User: A tryptophan sits in a loop at this site on the RGS domain of rat Regulator of G-protein signaling 9. How does my 66-residue minibinder meet it?

Target: RWAFNFSELIRDPKGRQSFQYFLKKEFSGENLGFWEACEDLKYGDQSKVKEKAEEIYKLFLAPGARRWINIDGKTMDITVKGLRHPHRYVLDAAQTHIYMLMKKDSYARYLKSPIYKEMLAK

Starting binder: MTLDEAIDLYEIWAAQYLENEAAQRRYAESGLSTEMSIAYLESNKAYYARKIGNWARLIERLLREQ

Predicted structure:
Amino acid sequence: RWAFNFSELIRDPKGRQSFQYFLKKEFSGENLGFWEACEDLKYGDQSKVKEKAEEIYKLFLAPGARRWINIDGKTMDITVKGLRHPHRYVLDAAQTHIYMLMKKDSYARYLKSPIYKEMLAK
Amino acid sequence: MTLDEAIDLYEIWAAQYLENEAAQRRYAESGLSTEMSIAYLESNKAYYARKIGNWARLIERLLREQ
């Protein structure tokens, strides 16, 4: 089931935890961390959207950010302009970019990893 | 992770670093650079350097364990 649908892997809490462990072993944990933060922005406490959006920007997107994510310049421009007036969906373009990056680059290796195979044996 | 797998991933990141360096030179020569765009390019350079460093340290550890 998870071998056919990346969305189902990261929407399941156990699948997401297993995939995060794999990403950390490949030094790429920032990608899923950013994706999760965007989910919290969209579906968490709406009264905190501005505060959360600013925290996500500082941690993942600002020049020199400690957990910098690699997105294209067009997506960065859209995101920075949107952050002038943040709303719960302001990071959707960046989140989609990172989703596709993980699906294209990390997912196939995860499905072949001992981490995934051990999870299936449970 | 095997040594061969770690070397393969290291080489992928090294190639991306070189492509990023070439793109930075072209952008600097374009006349379109800004302080903000230079800061983003430096963040990307640091990003690739960190990846290369992480994989190099893993390779070194795996070589010691042989």

Advisor: The binder's second helix lies against that tryptophan, target Trp68, and extends to target Phe27. All structures and binding effects here are computed, and only experiments could confirm them.

User: So if I introduce Tyr40Leu and Ser43Ala into the binder, does predicted binding go down?

Advisor: Yes, it drops. Leu40 keeps tyrosine's contacts with target Pro63, Trp68 and Met76, but Ala43 loses a hydrogen bond to the target's Gly64 backbone. Either that loss or leucine's smaller surface could be responsible. The start remains the working design.

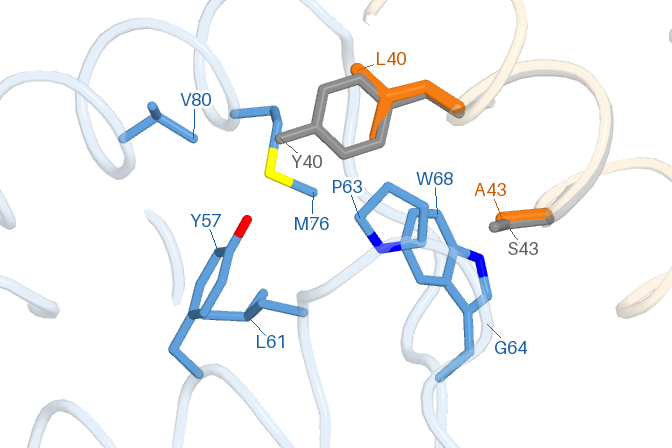
Tyr40Leu and Ser43Ala, with old side chains gray, new ones orange, and target residues including Pro63, Gly64 and Trp68 blue. In every panel, a dashed line is a polar contact in that particular model; the description keeps to bonds found in a majority of the models.

User: Is the mutant with Tyr47Lys, Arg50Gln, Asn54Trp and Trp55Arg an upgrade or a downgrade?

Advisor: A large predicted downgrade, with no reliable placement on the target. Tyr47 normally rests against target Trp68 and Asn70, and Trp55 against Glu26 and Phe27. Trading both aromatics for flexible, charged side chains may undo that packing, though no swap is isolated.

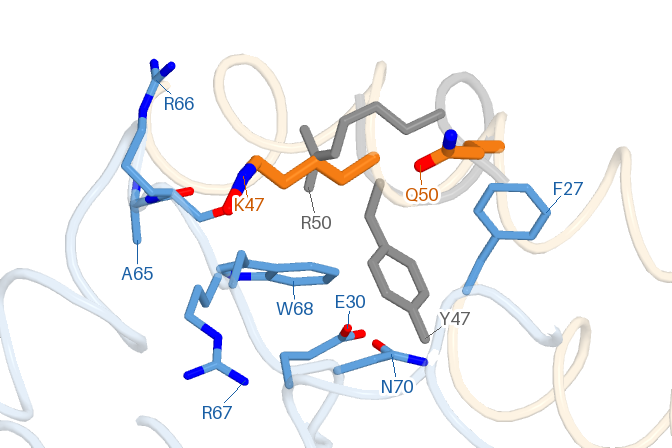
Tyr47Lys and Arg50Gln near target Arg66, Trp68 and Asn70.

User: Do Tyr40Ile, Ser43Phe and Asn54Val improve binding?

Advisor: No, a severe regression is predicted, and the binder's position becomes uncertain. Phenylalanine may be too bulky for serine's place beside target Gly64 and Trp68, but the other swaps could contribute.

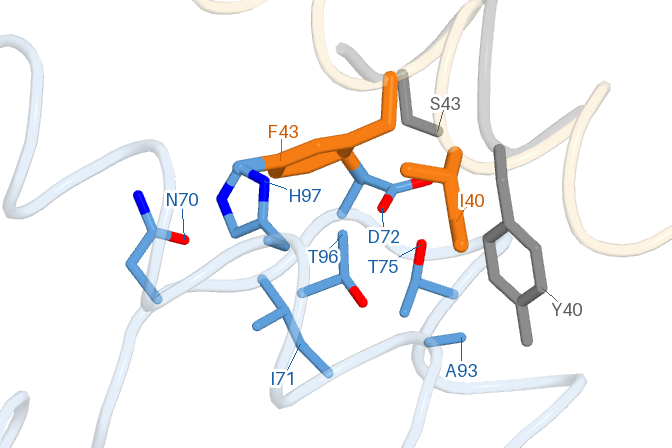
Ser43Phe and Tyr40Ile, with the old binder overlaid on the new pose, near target Asn70, Ile71 and Asp72.

User: With Leu9Arg, Asn44Ser and Trp55Tyr, does binding go down?

Advisor: No, predicted binding goes up. Arg9, on the first helix, adds a salt bridge to target Asp105, despite sitting near the target's positive Arg109. Tyr55 preserves packing against target Glu26 and Phe27 and adds a hydrogen bond to the Glu26 backbone. These gains plausibly outweigh the hydrogen bonds lost from position 44 to target Trp68 and from Ser43 to Gly64. This becomes the working design.

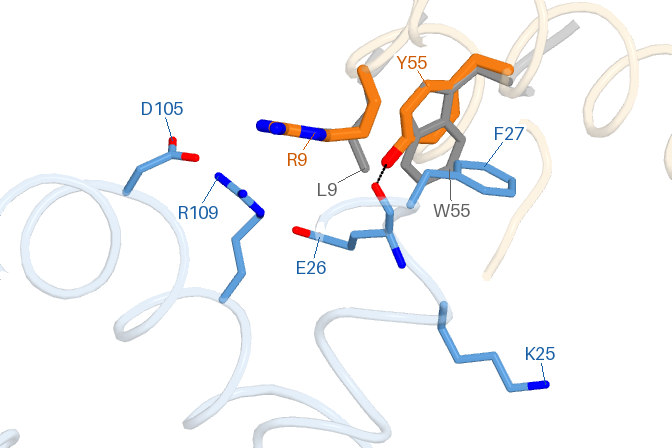
Trp55Tyr and Leu9Arg near target Glu26, Phe27, Asp105 and Arg109.

User: Is combining Ser30Ala, Ser43Gly, Ser44Asn and Asn54Asp an upgrade or a downgrade?

Advisor: Neither; a sideways move in the predictions, so none is kept. Asn44 regains its hydrogen bond to target Trp68, while Gly43, lacking a side chain, nearly loses touch with that ring. The effects may cancel.

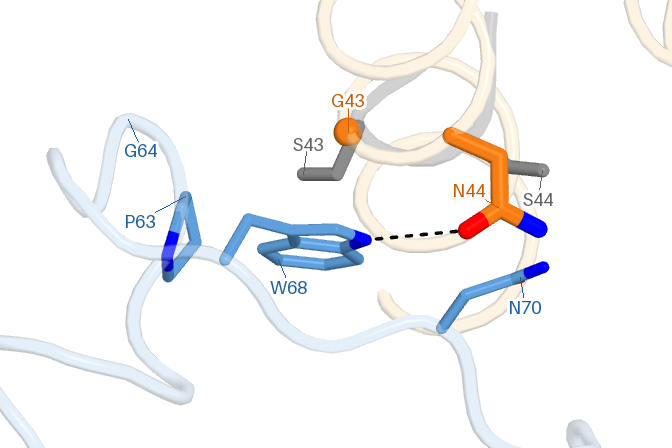
Ser44Asn and Ser43Gly near target Gly64, Trp68 and Asn70.

User: Does the mutant with Met1Arg and Asn54Trp represent an improvement?

Advisor: No, a large computed regression, without a dependable bound arrangement. Met1 only grazes target Lys25 and Glu26, whereas Asn54 sits against Phe27. Both mutants carrying Trp54 fare badly, suggesting crowding there without proving it.

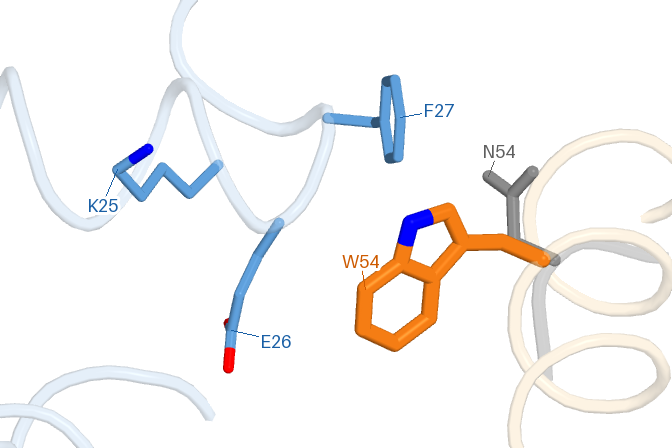
Asn54Trp, with the old binder overlaid on the new pose, near target Lys25, Glu26 and Phe27.

User: If I introduce Arg9His, Met36Tyr and Ser43Asn, does binding fall?

Advisor: No, it is predicted to hold steady. His9 gives up the salt bridge to target Asp105, and position 36 loses contact with Val80. Perhaps in compensation, Asn43 reaches target Pro63 and Ser44 hydrogen-bonds to Asn70. The working design stays.

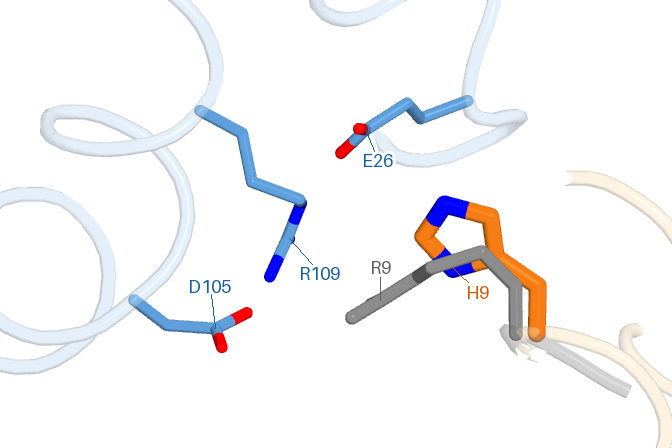
Arg9His near target Glu26, Asp105 and Arg109.

User: Arg9Gln, Tyr47Val and Arg50Leu: upgrade or downgrade?

Advisor: A steep predicted downgrade, with no trustworthy pose. Glutamine cannot form Arg9's salt bridge, and valine probably cannot span target Trp68 and Asn70 as Tyr47 does. Arg50 only brushes Trp68, though its loss may matter too.

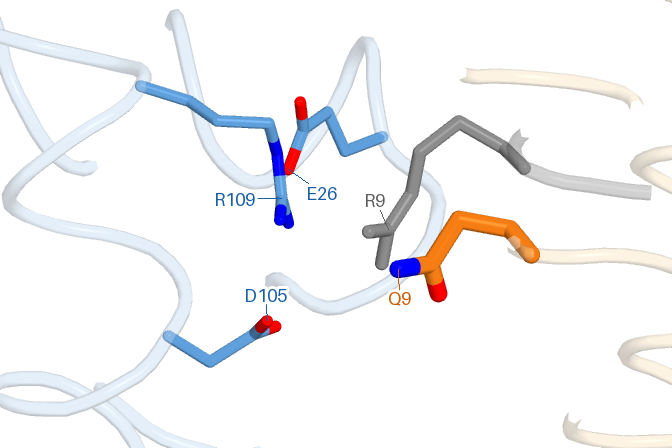
Arg9Gln near target Glu26, Asp105 and Arg109.

User: Do Arg9Asp, Tyr40Phe, Ser43Ala and Tyr55Trp make an improvement?

Advisor: No, modelled binding regresses sharply. Asp9 loses the salt bridge and puts negative charge near target Glu26. Phe40 loses tyrosine's hydrogen bonds to target Asn70 and Ile71, settling against Pro63, Met76 and Val80, while Trp55 lacks the bond to Glu26's backbone. Repulsion and lost bonds probably add up.

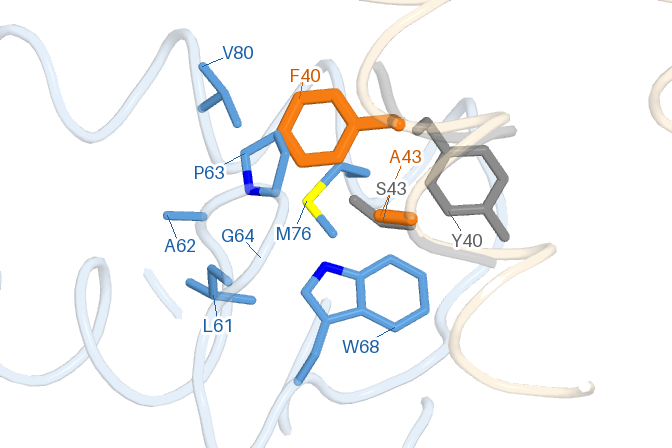
Tyr40Phe and Ser43Ala near target Pro63, Trp68, Met76 and Val80.

User: Does binding drop with Ser30Ala, Ala39Gly, Leu41Tyr and Asn54Asp?

Advisor: No, it rises slightly in the predictions, and all four swaps join the working design. The contacts don't explain why: Asp54 meets target Phe27 as asparagine does, Gly39 loses Pro63, and Ala30 and Tyr41 have no lasting contact with the target.

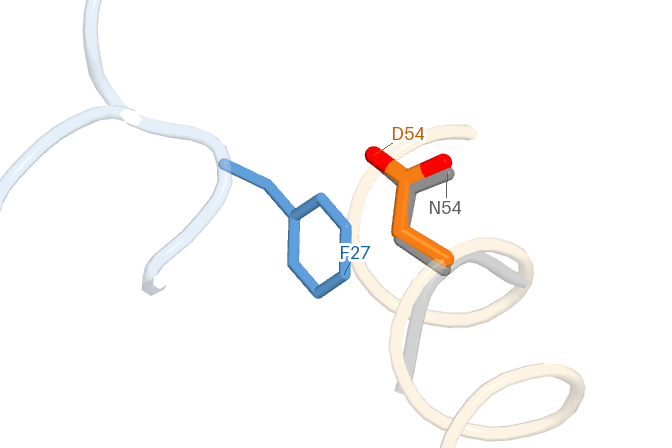
Asn54Asp beside target Phe27.

User: Is Tyr27Val with Tyr48Phe an upgrade or a downgrade?

Advisor: A predicted upgrade, and both carry forward. Again the contacts offer no explanation: binder position 27 makes no consistent target contact, and Phe48 surrenders a hydrogen bond to target Asn70. That bond appears dispensable.

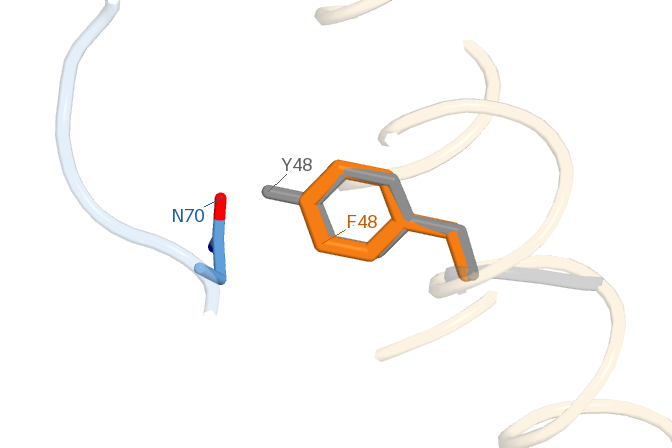
Tyr48Phe beside target Asn70.

User: Do Asp4Ala, Arg9His, Glu21Leu and Tyr40Trp improve on that?

Advisor: No; computed binding is neither better nor worse, so the working design stands. Trp40 covers the same target residues as tyrosine, keeping the hydrogen bond to Ile71's backbone but losing the one to Gly73. His9 gains a hydrogen bond to target Glu26, and the arginine it replaces already lacks its salt bridge here.

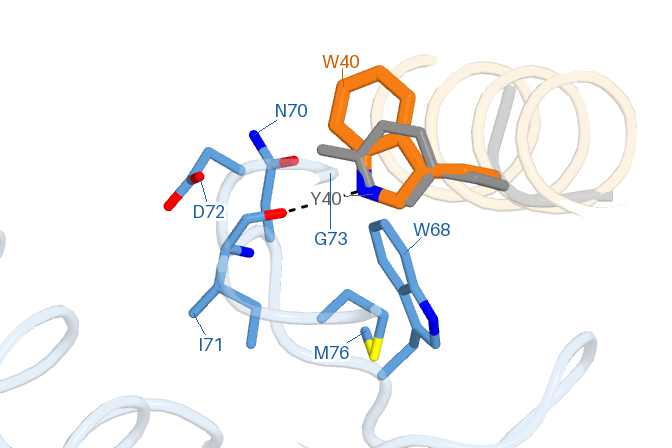
Tyr40Trp near target Trp68, Ile71, Gly73 and Met76.

User: If I introduce Asp54Asn and Tyr55Phe, does binding go down?

Advisor: No, it is expected to stay level, and neither swap is adopted. Phe55 loses the backbone hydrogen bond but still lies against target Glu26 and Phe27, and Asn54 keeps touching Phe27. This suggests the ring at 55 matters more than its hydroxyl.

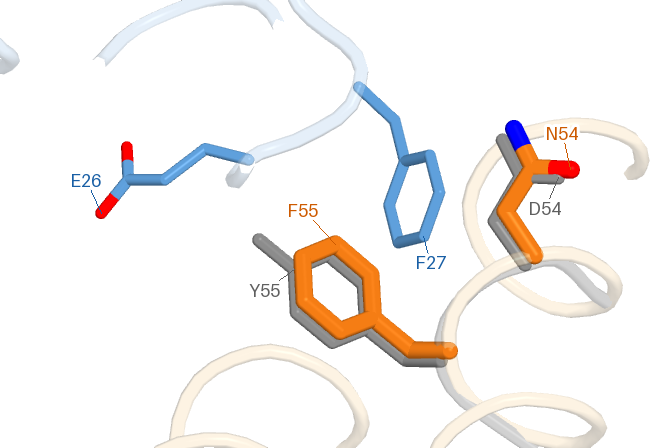
Tyr55Phe and Asp54Asn near target Glu26 and Phe27.

User: Is Arg50Phe with Tyr55Val an upgrade or a downgrade?

Advisor: A large predicted downgrade. Val55 still touches target Phe27 but loses both packing and hydrogen bonding with Glu26. Position 50 gives up only a glancing contact with target Trp68, so the missing ring seems the likelier cause, although every mutant replacing Arg50 fares badly.

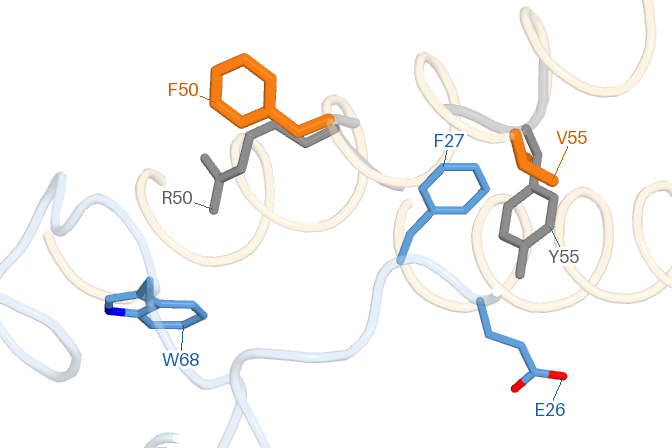
Tyr55Val and Arg50Phe near target Glu26, Phe27 and Trp68.

User: Which design ranks highest overall?

Advisor: The one carrying Leu9Arg, Tyr27Val, Ser30Ala, Ala39Gly, Leu41Tyr, Asn44Ser, Tyr48Phe, Asn54Asp and Trp55Tyr. It has a confidently modelled interface and is predicted to bind far better than the start.

Its sequence: MTLDEAIDRYEIWAAQYLENEAAQRRVAEAGLSTEMSIGYYESSKAYFARKIGDYARLIERLLREQ

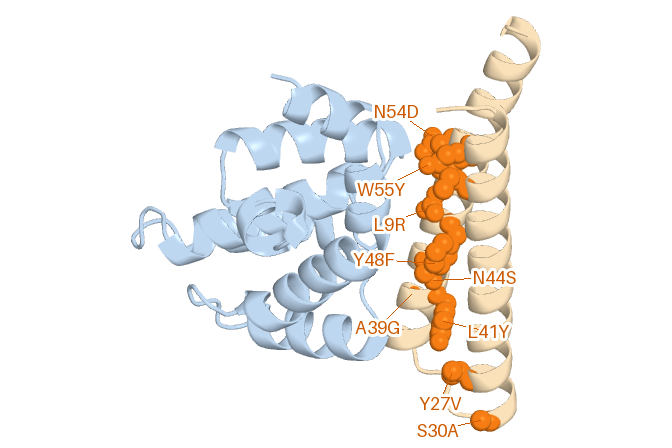
The final complex, with the target pale blue, the binder pale orange, and side chains differing from the start as orange spheres.

User: What does this target want from a binder?

Advisor: The predictions favor a row of aromatics on the binder's second helix. Position 40 suits tyrosine or tryptophan, which cover target Trp68 and Met76 while hydrogen-bonding to Ile71's backbone. Tyr47 spans target Trp68 and Asn70, and tyrosine or phenylalanine at 55 covers Glu26 and Phe27. Binder Lys51 pairs with target Glu30 and binder Leu58 touches Phe27, though neither is varied.

They also favor modest side chains between the rings, such as serine at 43 and 44 and aspartate or asparagine at 54, plus arginine or histidine at 9. They argue against large aromatics at 43 or 54, negative charge at 9, losing the rings at 40, 47 or 55, and possibly replacing Arg50. Because the swaps come in groups, each preference remains an inference.